# Antibody Fv edits against a putative metal-sulfur cluster biosynthetic enzyme

A methionine on a helix marks the middle of the binding site on this putative metal-sulfur cluster biosynthetic enzyme from Acidobacteriaceae. Acidic residues lie toward one end of the helix and a lysine toward the other.

Target sequence: MNPAPTQTDIREALRVCFDPELSVNIVDLGLVYDIQVQQDTNWPGFEPRYVIHITMTMRAPSDEREAMLIGQVKNRLAGIPEVSRSEVKLVWEPAWTADRMTPAARQQLGLDRAPKQGLITIKL

Starting Fv: VH: QVQLQESGPGLVKPSQTLSLTCSFSGFSLSLSGIGVGWIRQPSGKGLEWLAHIDYEGDTYYNPSLKSRLTISKDTSKNQVSLKITSVTAADTAVYFCARLVTPFTLPLSWGQGTLVTVSS VL: DIQMTQSTSSLSASVGDRVTITCRASQSISNQLNWYQQKPGKAVKLLIYWADILKSGVPSRFSGSGSGTDYTLTISSLQQEDFATYFCQQGMSSPITFGQGTKLEIK

Predicted structure:
């Protein structure tokens, strides 16, 4: 009996999908807003298969980036044996902000190297 | 926003080399996952992909035409060029430049096309 | 090479009709199927990619469906501006290949 993929499984699978400009995965950028896993009631086979519903956003509207990311997402999820298909919904509310990044994304982009001006200690 | 403009000779004699230039704006070919390529359409016929060059400079050619095709880019001018050697009447077509999205090679944005006629 | 077949080369319809255009691949293309609209003298326009994703700015009366080898483009209520030639294209395997087109004409 093959269990349904969990939301965690799907989220981890999506870590190979990258923002084309930043080369940071969409999970660590905070672009994935919702993941739902539902049994595919139209699947004709005996073994259950699942439909994955992704709600996601982008840093800014861009036809080319939308096509790139949605294609990466659908291609990655199609490679999961228990998945029969996926549906991707691109939303713009709530708007993405940089506060959605994980610590890993911040480190990869060097954003946690704040200069801390005035923090130089001089010992006499 | 995104614009692609084809430029070509209009008329070419058989056995000569056909040179086409795509000038584009609104995107950079250095952006990861982006390519620019050429698709042609003979009168009243279907579309045929010819070649593309990607952001890393790798070139991809339709195997049926590869021996006659050379694609190149000039990043400083935002231009991509295609040469087709030894042309015949079969090369008469409208030639389209397109911005492609990899890895699944999706022609996302197209120019308006330029007609090239191969005639004596 | 994967051959793409649009069995209907020309289709007549009236404004307001529901129109379905079909496309068949010579082998499974795992939903890597795109639809384009072509009008004379204009840039080719991407409508739908990955079988069922509506490109931003394309009217919602356009939809795509299908799997494996068989795919469809549907226009739910035809408008005057929809009279054009429609092409499918597979992205599964190099070289990418196109259907021969279906011309949608005023009845």
């Amino acid at each position: 009996m093959n269990p349904a993929p969990t939301q965690t499984d799907i989220r981890e699978a999506l870590r190979v999908c990258f923002d084309p400009e930043l080369s940071v995965n969409i999970v660590d950028l905070g672009l994935v807003y919702d993941i739902q896993v539902q049994q595919d009631t139209n699947w004709p086979g005996f073994e259950p298969r699942y439909v994955i519903h992704i709600t996601m956003t982008m840093r800014a509207p861009s036809d080319e980036r939308e096509a790139m990311l949605i294609g990466q997402v659908k291609n990655r999820l199609a490679g999961i044996p228990e998945v029969s298909r996926s549906e991707v919904k691109l939303v713009w509310e709530p708007a993405w902000t940089a506060d959605r990044m994980t610590p890993a994304a911040r480190q990869q982009l060097g954003l946690d190297r704040a200069p801390k001006q005035g923090l130089i200690t001089i010992k006499l | 926003q995104v614009q692609l403009q084809e430029s070509g000779p209009g008329l070419v004699k058989p056995s000569q080399t056909l040179s086409l230039t795509c000038s584009f704006s609104g995107f950079s070919l250095s952006l990861s996952g982006i390519g620019v390529g050429w698709i042609r359409q003979p009168s009243g016929k279907g579309l045929e992909w010819l070649a593309h060059i990607d952001y890393e400079g790798d070139t991809y050619y339709n195997p049926s035409l590869k021996s006659r095709l050379t694609i190149s880019k000039d990043t400083s001018k935002n231009q991509v060029s295609l040469k087709i050697t030894s042309v015949t009447a079969a090369d008469t077509a409208v030639y389209f430049c397109a911005r492609l999205v990899t890895p699944f090679t999706l022609p996302l944005s197209w120019g308006q096309g330029t007609l090239v006629t191969v005639s004596s | 090479d994967i051959q793409m077949t649009q069995s209907t080369s020309s289709l007549s319809a009236s404004v307001g009709d529901r129109v379905t255009i079909t496309c068949r691949a010579s082998q499974s293309i795992s939903n890597q199927l795109n639809w384009y609209q072509q009008k004379p003298g204009k840039a080719v326009k991407l409508l739908i990619y990955w079988a069922d994703i509506l490109k931003s700015g394309v009217p919602s009366r356009f939809s795509g469906s299908g799997s494996g080898t068989d795919y469809t483009l549907t226009i739910s209520s035809l408008q005057q501006e929809d009279f054009a030639t429609y092409f499918c294209q597979q992205g599964m395997s190099s070289p990418i290949t196109f259907g021969q087109g279906t011309k949608l004409e005023i009845k």

All structures and binding outcomes here come from computational prediction, not measurement. Numbering is sequential along each chain. Binder residues are marked VH or VL, and unmarked residues belong to the target. Each step edits the parent sequence, meaning the best design so far.

1. VH Ile34Val shortens a CDR-H1 side chain resting on Glu64 and Met68, and VH Phe104Leu removes a CDR-H3 ring lying over Gly71. The pair is predicted to weaken binding greatly. No reliable pose emerges; the smaller side chains may cover the helix too thinly.

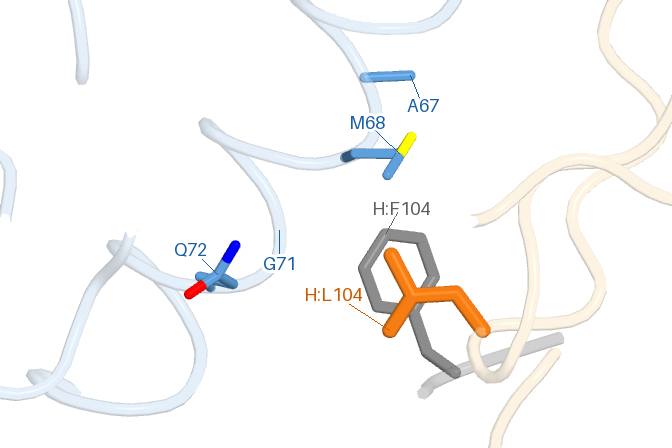
VH Phe104Leu near Met68 and Gly71, with the old side chain gray, the new one orange and target residues blue. The close-ups each come from a single predicted structure, whose polar contacts are dashed; the description keeps to bonds found in a majority of the models.

2. VH Gly33Asp, VL Tyr49Arg and VL Asp52Glu replace a glycine grazing Met68, a framework ring against Ala67 and Ile70, and a salt-bridge partner of Lys74. The result is computed to be highly unfavorable. The Fv cannot be placed with confidence, perhaps because new charges sit poorly beside nonpolar residues.

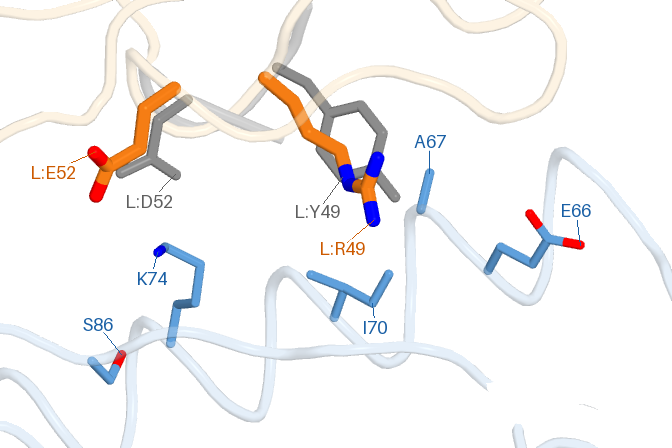
VL Tyr49Arg and VL Asp52Glu, overlaid on the parent pose near Ala67, Ile70 and Lys74.

3. In CDR-L2, VL Ile53Asn changes a residue touching Ile70 and Lys74, while VL Lys55Val changes one paired with Asp63. Predicted binding weakens sharply, and the pose is uncertain. Losing a hydrophobic contact and a salt bridge together is a plausible cause.

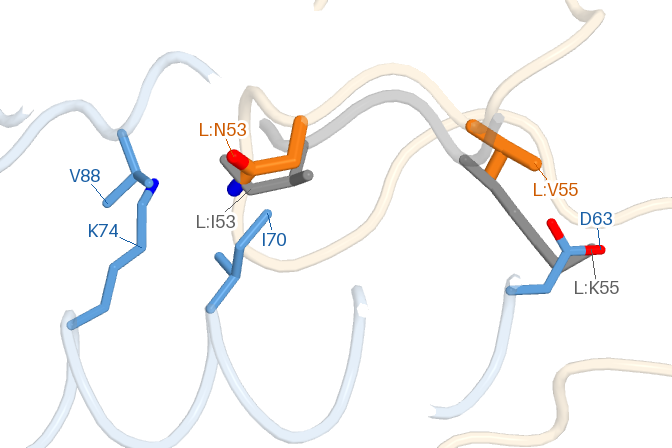
VL Ile53Asn and VL Lys55Val with Asp63, Ile70 and Lys74.

4. VH Leu31Phe, VH Phe104Tyr and VL Ile53Val alter a leucine brushing Glu21 and Glu64, the ring over Gly71, and the contact with Ile70 and Lys74. They are predicted to strengthen binding, and all three enter the parent sequence. VH Phe31 settles against Met68, VL Val53 keeps both partners, and VH Tyr104 makes no lasting contact. Elsewhere, VL Ser56 hydrogen-bonds to Glu66, and VL Asp52 comes near the similarly charged Glu87. Aromatic packing on methionine may explain the gain, though no edit is tested alone.

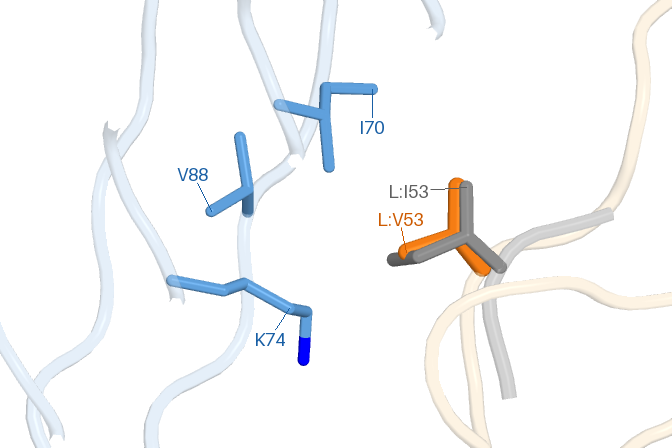
VL Ile53Val beside Ile70, Lys74 and Val88.

5. VH Leu106Glu and VH Leu108Phe replace leucines that respectively skim Ala67 and lean on Asp63 and Glu64; VL Tyr49Asn takes the ring from Ala67 and Ile70. Together they are computed to be very unfavorable. No dependable pose remains, possibly because the nonpolar surroundings of Ala67 turn polar.

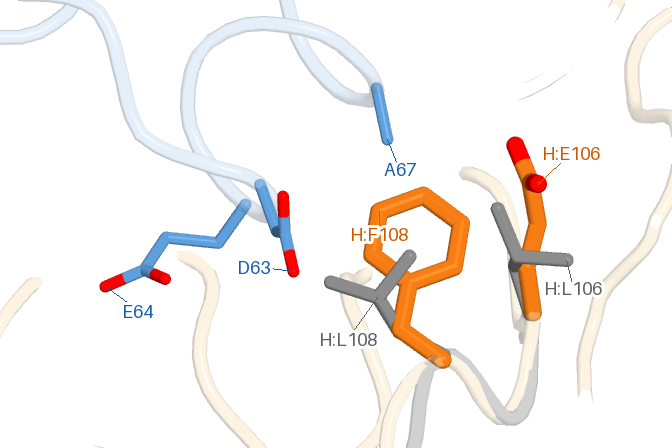
VH Leu108Phe and VH Leu106Glu, overlaid on the parent pose near Asp63, Glu64 and Ala67.

6. VL Tyr49Phe removes the hydroxyl from the ring on Ala67 and Ile70, and VL Asp52Thr removes the charge near Lys74 and Glu87. Binding is predicted to weaken greatly, with no clear placement of the Fv. The hydroxyl, the Lys74 salt bridge or both may matter more than relieving repulsion from Glu87.

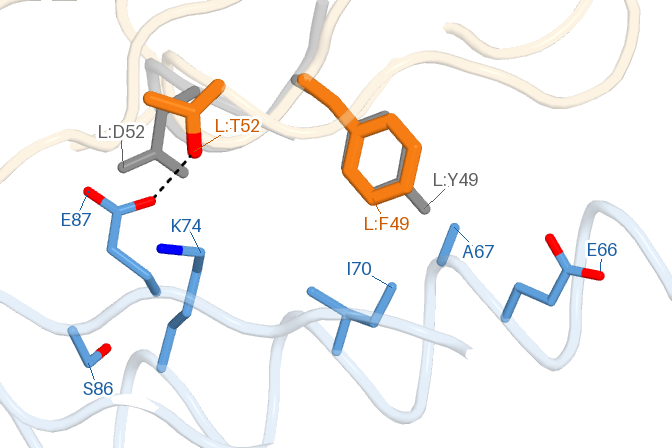
VL Tyr49Phe and VL Asp52Thr with Ala67, Ile70, Lys74 and Glu87.

7. VH Ser32Leu enlarges a residue just reaching Met68, and VL Tyr49Ile swaps out the ring against Ala67 and Ile70. The computed effect is strongly unfavorable. The pose is unresolved; a branched side chain may substitute poorly for a flat ring, or the leucine may crowd CDR-H1.

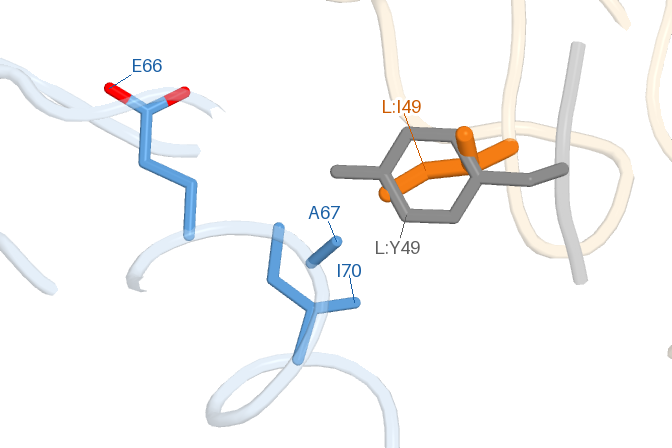
VL Tyr49Ile near Glu66, Ala67 and Ile70.

8. VH Phe31Gln, VL Tyr49Trp and VL Asp52Leu change the ring on Met68, the ring on Ala67 and Ile70, and the acid paired with Lys74. This set is predicted to weaken binding severely. No trustworthy pose shows why, but lost packing, added bulk and a missing salt bridge could each contribute.

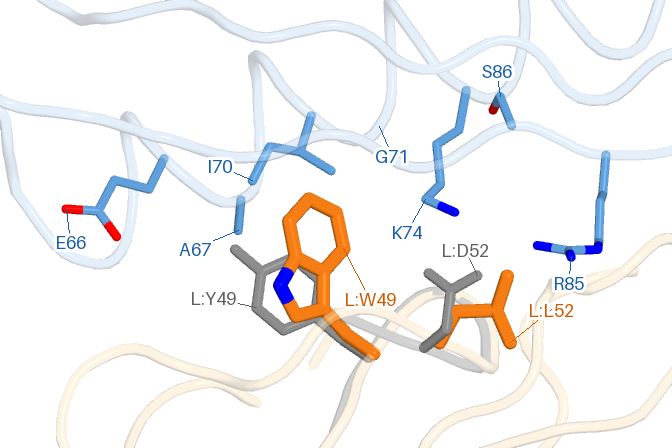
VL Tyr49Trp and VL Asp52Leu, overlaid on the parent pose near Ala67, Ile70 and Lys74.

9. VH Phe31Val, VH Tyr104Arg and VL Asp52Asn replace the Met68 contact, a tyrosine with no regular partner, and the acid bridging to Lys74. The combination is computed to be unfavorable. VH Arg104 hydrogen-bonds to Asn75, but VH Val31 only grazes Glu64, VL Asn52 only grazes Lys74 and Glu87, and VL Val53 leaves Lys74. Those losses probably outweigh the new bond.

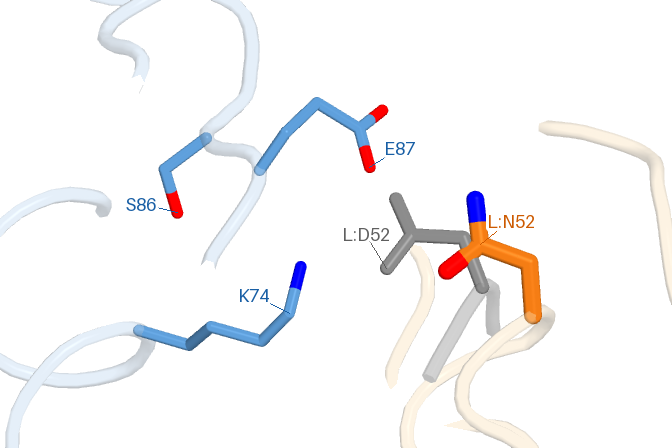
VL Asp52Asn with Lys74, Ser86 and Glu87.

10. VH Ile34Leu, VH Tyr104Leu and VH Leu108Tyr alter a residue on Glu64, the unengaged tyrosine, and a residue on Asp63 and Glu64. Weaker binding is predicted. VH Leu34 meets Met68, VH Leu104 stays unengaged, and VH Tyr108 adds Ala67 packing and a hydrogen bond to the Asp63 backbone. VH Arg99 gains packing against Glu64 and VH Pro103 against Gly71, while VL Ser56 loses its bond to Glu66. These contacts do not readily explain the decline.

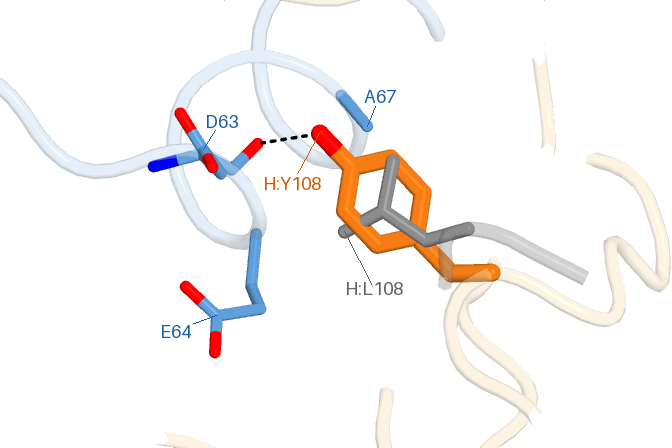
VH Leu108Tyr beside Asp63, Glu64 and Ala67.

11. VL Asp52Tyr replaces the acid paired with Lys74, and VL Val53Leu lengthens its neighbor on Ile70 and Lys74. The pair is computed to be highly unfavorable and yields no convincing pose. Extra bulk and a lost charge probably suit Lys74 poorly.

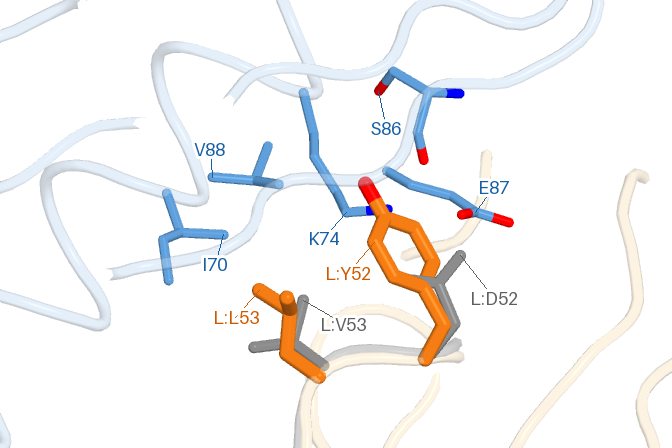
VL Asp52Tyr and VL Val53Leu, overlaid on the parent pose near Ile70, Lys74 and Glu87.

12. VH Pro103Trp and VH Tyr104Lys change two CDR-H3 residues without stable target contacts. They are predicted to strengthen binding, and both join the parent sequence. VH Trp103 lies across Gly71, Gln72 and Asn75, while VH Lys104 finds no steady partner. VL Trp50 leaves Asn75, gaining Ile70 packing and a hydrogen bond to the Ala67 backbone, and VL Ser56 loses its Glu66 bond. Glycine leaves room on a helix for a broad ring, so the new tryptophan may help, although the two edits are not separated.

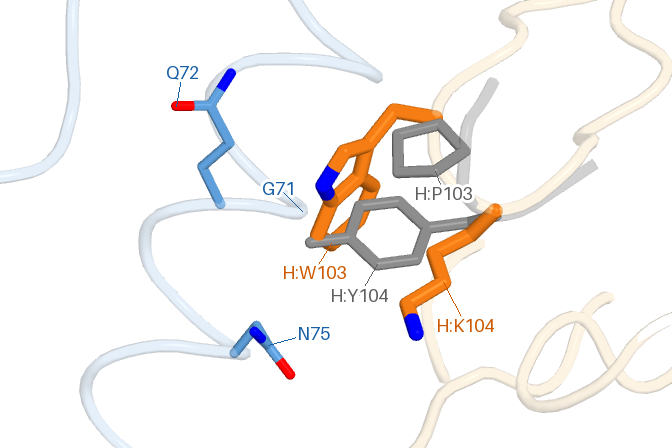
VH Pro103Trp and VH Tyr104Lys with Gly71, Gln72 and Asn75.

13. VH Ser32Gln, VH Val101Leu and VH Leu108Phe enlarge a serine brushing Met68, a valine on Glu64 and Met68, and a leucine on Asp63 and Glu64. The outcome is computed to be very unfavorable. VH Gln32 still only brushes Met68, VH Leu101 trades Glu64 for Ala67, and VH Phe108 adds Ala67. VH Ile34 loses Glu64, while VH Arg99 gains packing there but loses the salt bridge it makes to Asp63 in the parent sequence. Crowding may disturb that charge pair.

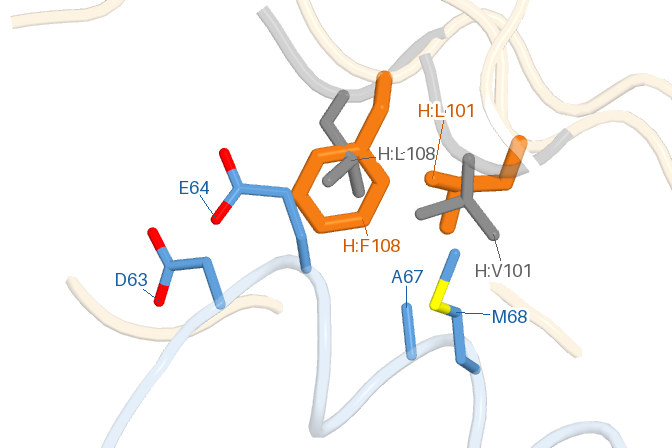
VH Leu108Phe and VH Val101Leu near Asp63, Glu64, Ala67 and Met68.

14. VH Phe31His changes a ring that now rests on Glu21, Glu64 and Arg65, and VH Val101Asn changes the valine on Glu64 and Met68. Much weaker binding is predicted, without a reliable pose. Both replacements are more polar, which may undermine packing around Glu64.

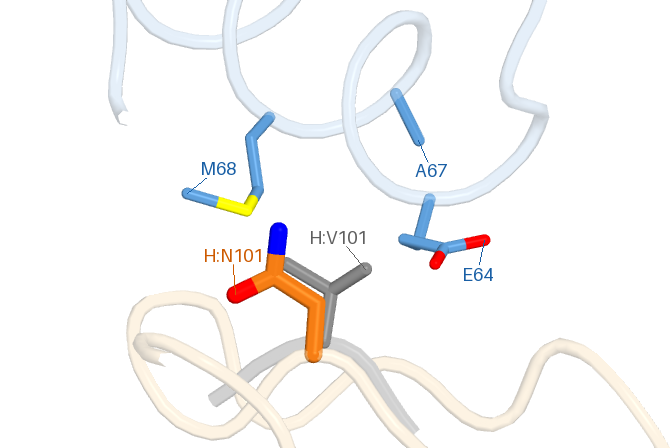
VH Val101Asn, overlaid on the parent pose near Glu64, Ala67 and Met68.

15. VH Phe31Tyr adds a hydroxyl to the ring against Glu21, Glu64 and Arg65, while VL Tyr49Asn removes the ring on Ala67. These edits are computed to be strongly unfavorable. Placement is again uncertain, as in every variant lacking VL Tyr49, which suggests that its loss contributes.

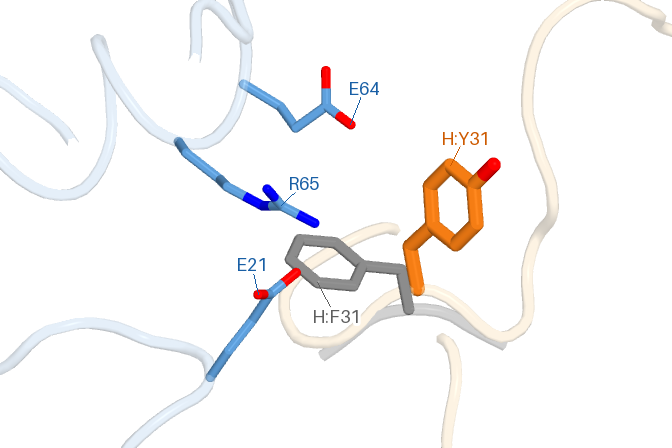
VH Phe31Tyr, overlaid on the parent pose near Glu21, Glu64 and Arg65.

The best design comes from step 12 and differs from the start by VH Leu31Phe, VH Pro103Trp, VH Phe104Lys and VL Ile53Val. It is predicted to bind far more strongly than the starting Fv, with moderate confidence in the modelled interface.

Final Fv: VH: QVQLQESGPGLVKPSQTLSLTCSFSGFSLSFSGIGVGWIRQPSGKGLEWLAHIDYEGDTYYNPSLKSRLTISKDTSKNQVSLKITSVTAADTAVYFCARLVTWKTLPLSWGQGTLVTVSS VL: DIQMTQSTSSLSASVGDRVTITCRASQSISNQLNWYQQKPGKAVKLLIYWADVLKSGVPSRFSGSGSGTDYTLTISSLQQEDFATYFCQQGMSSPITFGQGTKLEIK

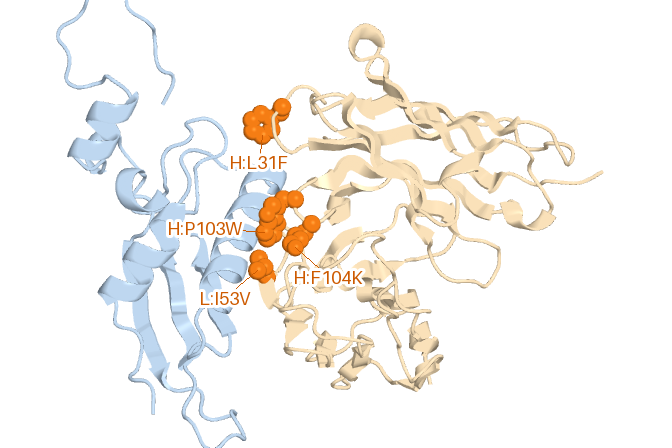
The final complex, with the target pale blue, the binder pale orange and side chains that differ from the start as orange spheres.

The predictions favor aromatic rings along the helix: VH Phe31 by Glu64 and Arg65, VH Trp103 over Gly71, VL Tyr49 on Ala67, and VL Trp50 against Ile70, Gly71 and Lys74. They also favor complementary charges, with VH Arg99 facing Asp63 and Glu64, VL Lys55 facing Asp63, and VL Asp52 facing Lys74. Aliphatic side chains fill the gaps at VH Ile34, VH Val101, VH Leu108 and VL Val53, while VH position 104 appears to need no direct contact. Because edits always come in groups, the cautions are inferences: avoid replacing VL Tyr49 or VL Asp52, making the nonpolar contacts polar, or adding bulk at VH Val101 and VH Leu108.